# A nanobody against a PemK/MazF family toxin

The starting design was a nanobody modelled against a strand and neighbouring loops of its target, a type II toxin-antitoxin system PemK/MazF family toxin from a Candidatus Pacearchaeota archaeon. All structures and outcomes described here are computed predictions that have not been verified by measurement. Residues are numbered sequentially along each chain, without an antibody numbering scheme.

Target sequence: MKKEYHKGEVIISHFPFSNLKSSIKRPAVVIANLKGEDLILCQITSKSHISDPYQINLGINDFSEGGLKRESFIKPSIIFTIRKSLILYYAGKVSEKKIKEVEEKICEIICG

Starting nanobody: EVQLVESGGGLVQAGGSLRLSCVASGIISSDDAMAWYRQPPGNERDWVATIDGGILNYADSVKGRFTVSRDNAKNTLYLQMNSLEPEDTATYYCWDVDLDIWGQGTLVTVSS

Co-folded model of the target and the binder:
Amino acid sequence: MKKEYHKGEVIISHFPFSNLKSSIKRPAVVIANLKGEDLILCQITSKSHISDPYQINLGINDFSEGGLKRESFIKPSIIFTIRKSLILYYAGKVSEKKIKEVEEKICEIICG
Amino acid sequence: EVQLVESGGGLVQAGGSLRLSCVASGIISSDDAMAWYRQPPGNERDWVATIDGGILNYADSVKGRFTVSRDNAKNTLYLQMNSLEPEDTATYYCWDVDLDIWGQGTLVTVSS
Repeated sequence: MKKEYHKGEVIISHFPFSNLKSSIKRPAVVIANLKGEDLILCQITSKSHISDPYQINLGINDFSEGGLKRESFIKPSIIFTIRKSLILYYAGKVSEKKIKEVEEKICEIICG
Repeated sequence: EVQLVESGGGLVQAGGSLRLSCVASGIISSDDAMAWYRQPPGNERDWVATIDGGILNYADSVKGRFTVSRDNAKNTLYLQMNSLEPEDTATYYCWDVDLDIWGQGTLVTVSS
């Protein structure tokens, strides 16, 4: 486990809304590092939902380090807080441009 | 039941090299993310490296010195460790992230 996580980093973790007995992992991008051991994350999925007006494309060129195996989509409408101990592994970091796009979309959802 | 067994640990002088192996006793999907962790004496397990498809990530402390790889035909995960230093002394564990199974560990001791 990395000692610290920064905004724009992509991690793999179990989702807090899943009470499944099987091991299900999901990627997410770090939005904020809270005091203590908690992070605010934004969900990433490999499946496009045409009905989701907020989803943001996440392609190979959007990573400054690492990456994901499949073309993906960031879902700014799905935000959650997770304890760092639930993070499984580090997958990469998105570009400054991409994280700014995500932040702006989250603000539109919350403020609009 | 799938079991992971690490091997290849031992005593090595600083500056030396060692290759660790992690053999699965059952069927593991080639799509599983797999990782190496290490536990220095008296400390918690630290992340070392992850392989997830064609995407490799390393802890900063081992970048450029360690290489993770996988041979799916042999059901084996490898960790090539070069330019070893005394702070690399630890018990090294392999982890199948999707199955959430750990090996028993192999001890690496680096003498100065």

The target's strand from Leu88 to Ala91 lay at the centre of the site. The binder's Ala33 (CDR1), Thr50 and Asp52 (CDR2) and Val97 (CDR3) gathered around target Tyr89, while its Asn57 and framework Trp47 lay against Tyr90. Binder Ile55 covered the target loop from Gly66 to Lys69. Salt bridges joined binder Asp52, Lys63 and Asp98 to target Lys69, Glu65 and Lys25, respectively.

Each round tested one or two substitutions in the incumbent, the best design up to that point.

## CDR2 and the salt bridges

In round 1, changing the binder's aspartate 52 to glutamate decreased its predicted affinity. Asp52 had rested against target Lys69 and Tyr89, forming a salt bridge with the first and a hydrogen bond with the second. The variant could not be placed reliably on the target. Glutamate keeps the charge but carries it one carbon farther out, which may have been a poor fit between these neighbours.

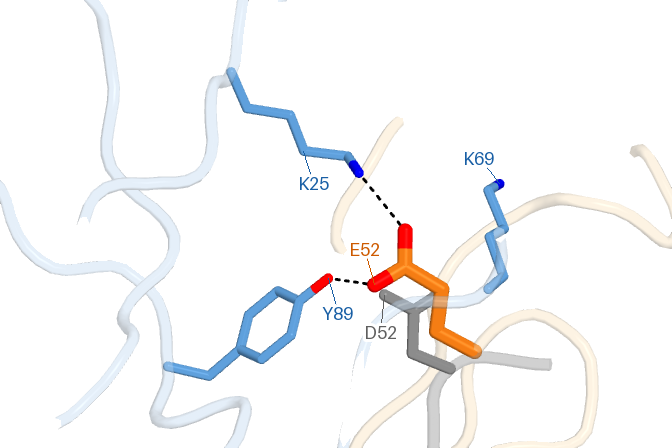
Aspartate 52 to glutamate near target Lys25, Lys69 and Tyr89, with the old side chain in gray, the new one in orange and target residues in blue. Each close-up shows one of several predicted models, with close polar atoms joined by dashes; the text counts only contacts that most of the models share.

Round 2, isoleucine 55 to leucine, weakened predicted binding. Binder Ile55 had lain across target Gly66, Gly67, Leu68 and Lys69, whereas the leucine variant had no dependable binding position. The two side chains are isomers that branch at different carbons, so this glycine-rich loop probably called for a particular shape as well as a hydrophobic partner.

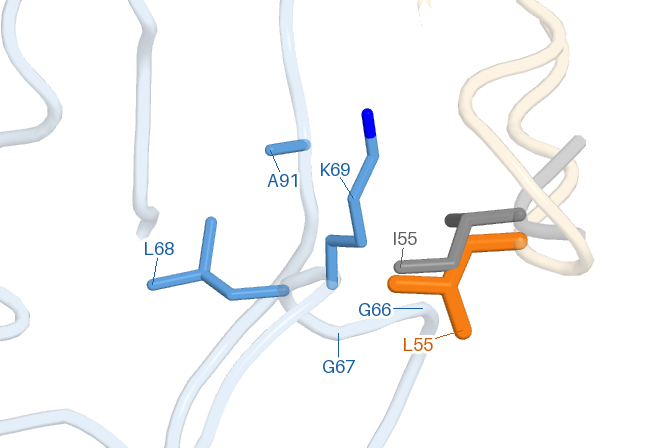
Isoleucine 55 to leucine beside the target's Gly66 to Lys69 loop and Ala91.

In round 3, the model flagged threonine 50 to isoleucine as a likely loss of affinity. Binder Thr50 had touched target Tyr89, and with isoleucine the arrangement of the complex became uncertain. The substitution replaced a hydroxyl with a larger hydrocarbon group, perhaps unwelcome so close to the polar backbone of the strand.

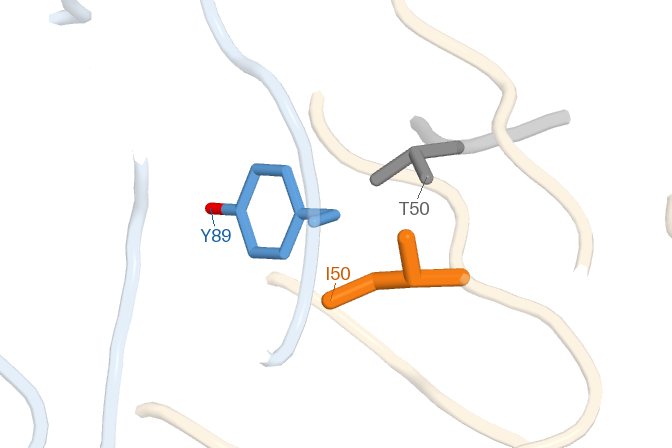
Threonine 50 to isoleucine beside target Tyr89.

According to the prediction for round 4, the aspartate 98 to tyrosine variant bound worse than the incumbent. In CDR3, Asp98 had paired with target Lys25. A neutral ring cannot form that salt bridge, a plausible reason for the loss, although no trustworthy model of the complex emerged to show it.

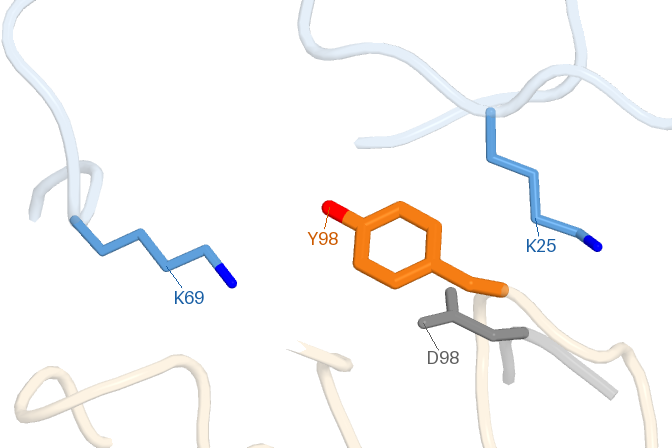
Aspartate 98 to tyrosine near target Lys25 and Lys69.

After round 5's substitutions, aspartate 52 to asparagine and asparagine 57 to histidine, the binder was expected to lose affinity. The first removed the charge facing target Lys69. The second put a ring in place of the amide that had hydrogen-bonded to the backbone of target Ala91. The variant found no convincing fit, and the two effects could not be separated.

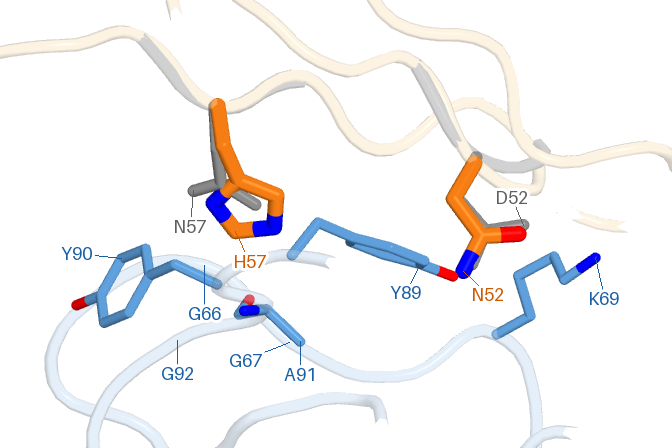
Aspartate 52 to asparagine and asparagine 57 to histidine, laid onto the earlier design's pose near target Lys69 and Tyr89 to Gly92.

Introducing aspartate 52 to glutamate together with aspartate 98 to serine, in round 6, decreased computed affinity. Both of these binder aspartates had formed salt bridges with target lysines, and again the binding position was unresolved. Glu52 had already been unfavourable alone, so the round said little about Ser98. The starting design remained the incumbent.

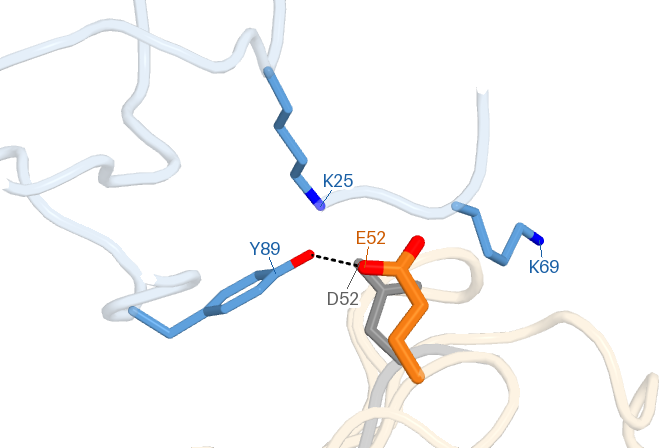
Aspartate 52 to glutamate, one of the two substitutions, near target Lys25, Lys69 and Tyr89.

## Along the Leu88 to Ala91 strand

Round 7 combined threonine 50 to asparagine with leucine 56 to lysine and improved predicted binding. Binder Asn50 kept threonine's contact with target Tyr89 and added a hydrogen bond to the backbone of Tyr90. An amide suits an exposed strand edge, where backbone groups lack partners. Position 56 made no lasting target contact as either residue. The contacts therefore pointed to Asn50, though this round alone could not apportion credit. Both substitutions were carried forward.

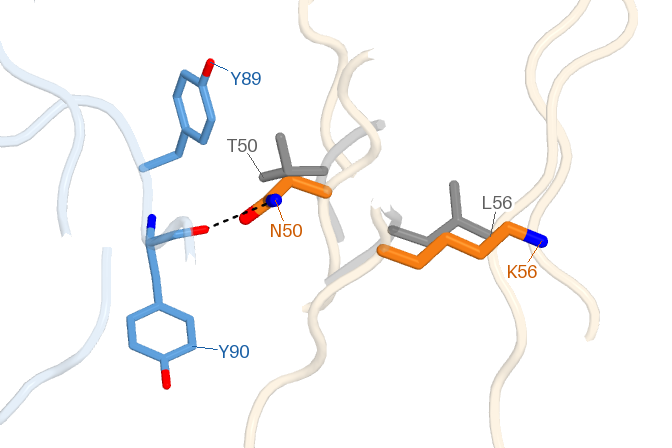
Threonine 50 to asparagine and leucine 56 to lysine, with target Tyr89 and Tyr90.

In round 8, alanine 33 to valine with asparagine 57 to alanine was flagged for a large predicted loss of affinity. Binder Ala33 had touched target Tyr89. In the incumbent, Asn57 lay against Tyr90 and hydrogen-bonded to the backbone of both Tyr90 and Ala91, bonds that an alanine side chain cannot make. The variant had no reliable pose, and either substitution might have contributed.

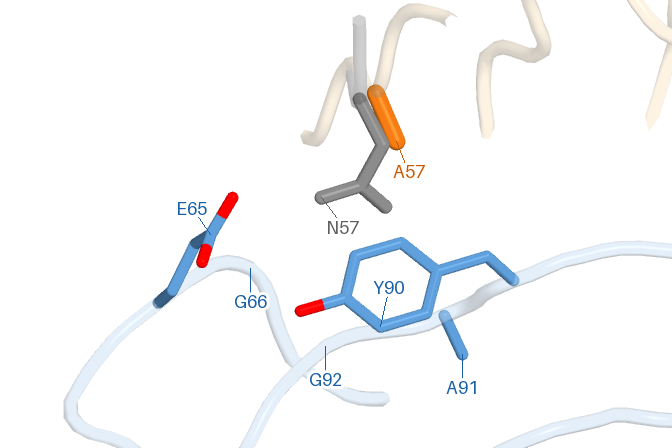
Asparagine 57 to alanine, one of the two substitutions, near target Glu65, Gly66 and Tyr90 to Gly92.

Round 9's tryptophan 95 to arginine variant was predicted to bind better than the incumbent. Trp95, in CDR3, had pressed against target Leu88, while Arg95 only grazed it. The contacts did not explain the gain. Arg95 was retained in the new incumbent.

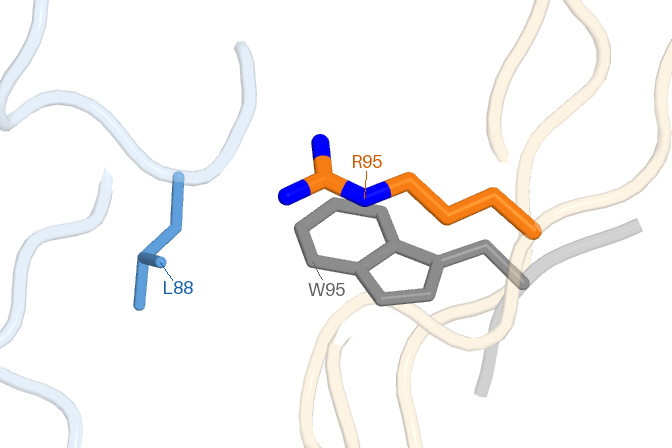
Tryptophan 95 to arginine beside target Leu88.

## CDR1 and its neighbours

After aspartate 31 to leucine and alanine 33 to leucine in round 10, the binder showed a large computed loss of affinity. Its Asp31 had only brushed target Lys25 and Lys69, and Ala33 had sat against Tyr89. The model could not settle on a placement for the variant. Removing an acid near two lysines, crowding the tyrosine, or both could have been responsible.

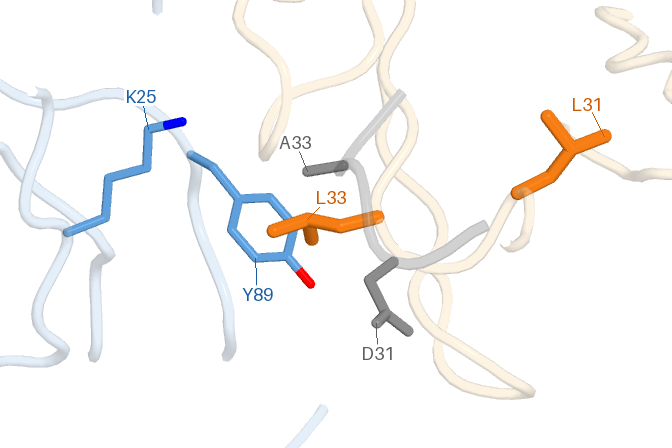
Aspartate 31 to leucine and alanine 33 to leucine near target Lys25 and Tyr89.

Introducing alanine 33 to valine alone, in round 11, left predicted affinity about unchanged. Val33 touched target Tyr89 as alanine had, although binder Asp52 no longer packed against that ring. The incumbent kept Ala33. Since valine was tolerated here, the loss in round 8 probably came mainly from removing Asn57, with the caveat that the binder had since acquired Arg95.

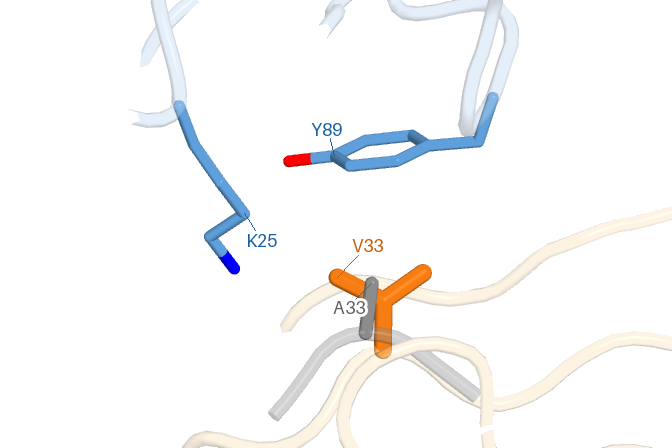
Alanine 33 to valine near target Lys25 and Tyr89.

## Around Lys69 and Tyr89

Round 12, isoleucine 55 to tyrosine with valine 97 to asparagine, greatly weakened predicted binding. Binder Tyr55 still covered target Gly66 to Leu68 but missed Lys69. Asn97 touched Tyr89 where Val97 had touched Leu88, and both Asn97 and Asp98 gained backbone hydrogen bonds with target Lys25. Meanwhile, binder Asn50 and Asp52 stopped packing on Tyr89, and Asn57 lost its bond to the Tyr90 backbone. The new bonds apparently did not repay a looser hold on the strand, but neither substitution could be singled out.

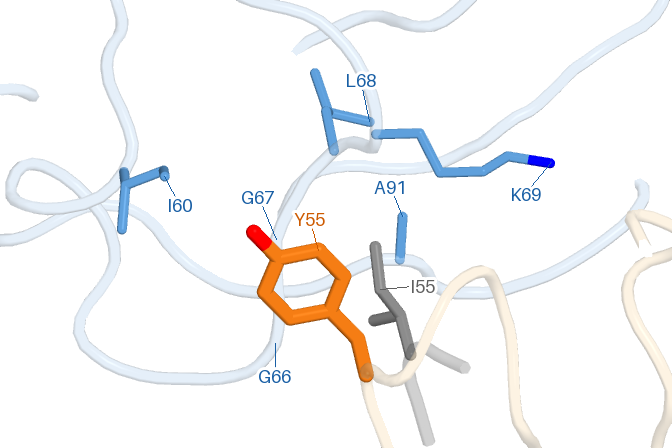
Isoleucine 55 to tyrosine, one of the two substitutions, near the target's Gly66 to Lys69 loop, Ile60 and Ala91.

In round 13, the model flagged the reversion of asparagine 50 to threonine as a likely affinity loss. Binder Thr50 still touched target Tyr89, but the hydrogen bond to the Tyr90 backbone disappeared. With Lys56 left in place, this round isolated the benefit of Asn50. That bond offered the simplest explanation of why asparagine fared better than threonine or isoleucine.

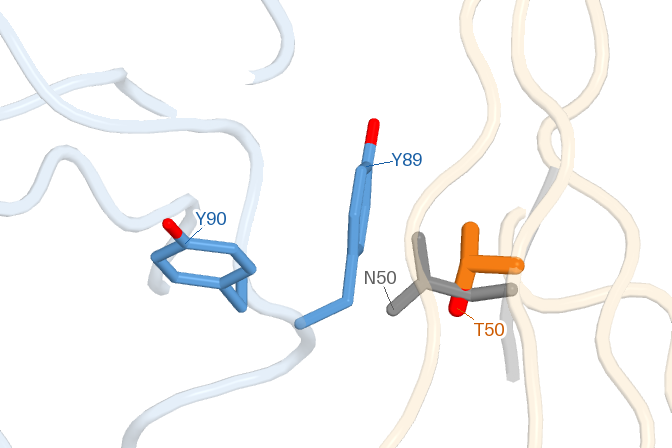
Asparagine 50 to threonine beside target Tyr89 and Tyr90.

According to the prediction for round 14, the aspartate 52 to histidine variant bound better than the incumbent, and His52 was carried forward. It gave up aspartate's salt bridge to target Lys69 and hydrogen bond to Tyr89, and instead packed against Tyr89 and Ala91. Binder Asp31 took over the pairing with Lys69, while Asn50 lost contact with Tyr89 and Ile55 with Lys69.

Position 52 thus did not require an acid. A flat ring probably fitted the strand in a way that glutamate and asparagine had not, although those were tried in an earlier background, and asparagine only alongside another substitution.

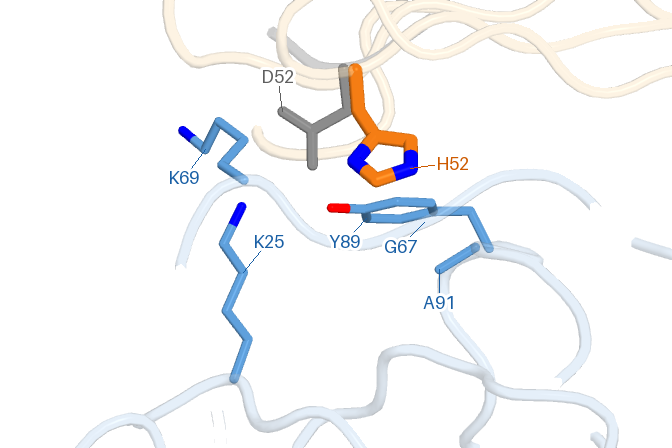
Aspartate 52 to histidine near target Lys69, Tyr89 and Ala91.

After leucine 99 to lysine in round 15, the binder's expected affinity roughly matched the incumbent's. Neither side chain at this CDR3 position made steady contact with the target, which probably explained the indifference to a new charge. Leu99 stayed.

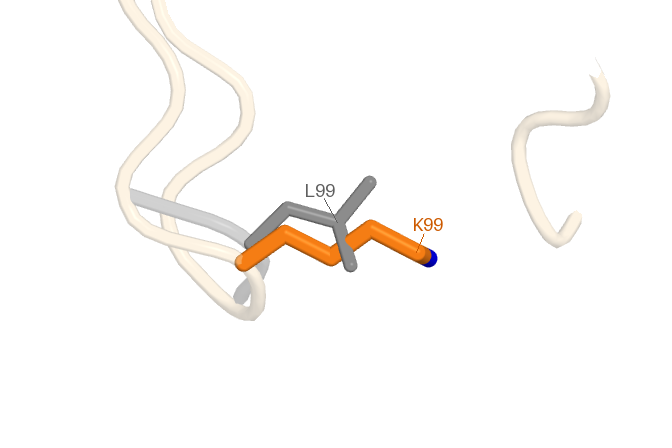
Leucine 99 to lysine, with no target residue close enough to be drawn.

Introducing glycine 53 to lysine into CDR2, in round 16, sharply decreased predicted affinity. Gly53 had scarcely reached target Lys69. Lys53 lay against that residue and formed a backbone hydrogen bond with it, and binder Ile55 regained contact there too. However, the nanobody shifted on the target, and Asp31 lost its salt bridge. Placing one lysine beside another, or removing glycine's backbone freedom, may have outweighed the added contacts.

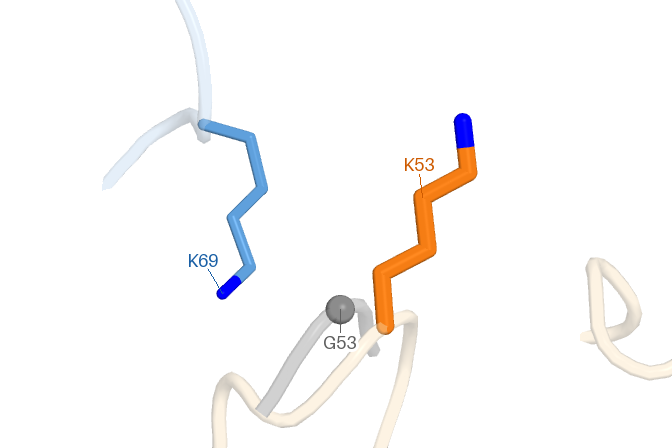
Glycine 53 to lysine beside target Lys69.

## What the target favours

The best design came from round 14 and carried four substitutions: threonine 50 to asparagine, aspartate 52 to histidine, leucine 56 to lysine and tryptophan 95 to arginine. It was predicted to bind far better than the starting design, with moderate confidence in the modelled interface.

Final nanobody: EVQLVESGGGLVQAGGSLRLSCVASGIISSDDAMAWYRQPPGNERDWVANIHGGIKNYADSVKGRFTVSRDNAKNTLYLQMNSLEPEDTATYYCRDVDLDIWGQGTLVTVSS

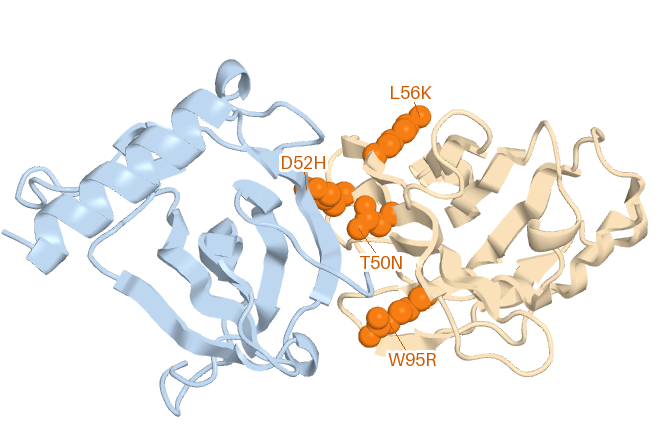
The whole final complex, with the target in pale blue, the binder in pale orange and the side chains that differ from the start as orange spheres.

The predictions favoured a binder that gripped the target's Leu88 to Ala91 strand through both backbone and side chains. Asparagines at binder positions 50 and 57 supplied hydrogen bonds to that backbone, histidine at 52 lay against Tyr89 and Ala91, and a small residue at 33 sufficed beside Tyr89. Val97 covered Leu88 and Tyr89, while isoleucine at 55 suited the glycine-rich loop. Arginine was preferred to tryptophan at 95 for reasons that remained unclear.

Around this core, binder Asp31 and Asp98 paired with target Lys69 and Lys25. The framework, never varied, added Trp47 against Tyr90 and the target's N-terminus, and salt bridges from Asp46 and Lys63 to target Lys3 and Glu65.

The predictions argued against isoleucine at 50, glutamate at 52, lysine at 53, leucine at 55 and tyrosine at 98 and, less directly, against removing the amide at 57. They also disfavoured paired leucines at 31 and 33, and Tyr55 with Asn97. Extra contacts at the margins were best avoided when they came at the expense of the strand or the pairing with Lys69.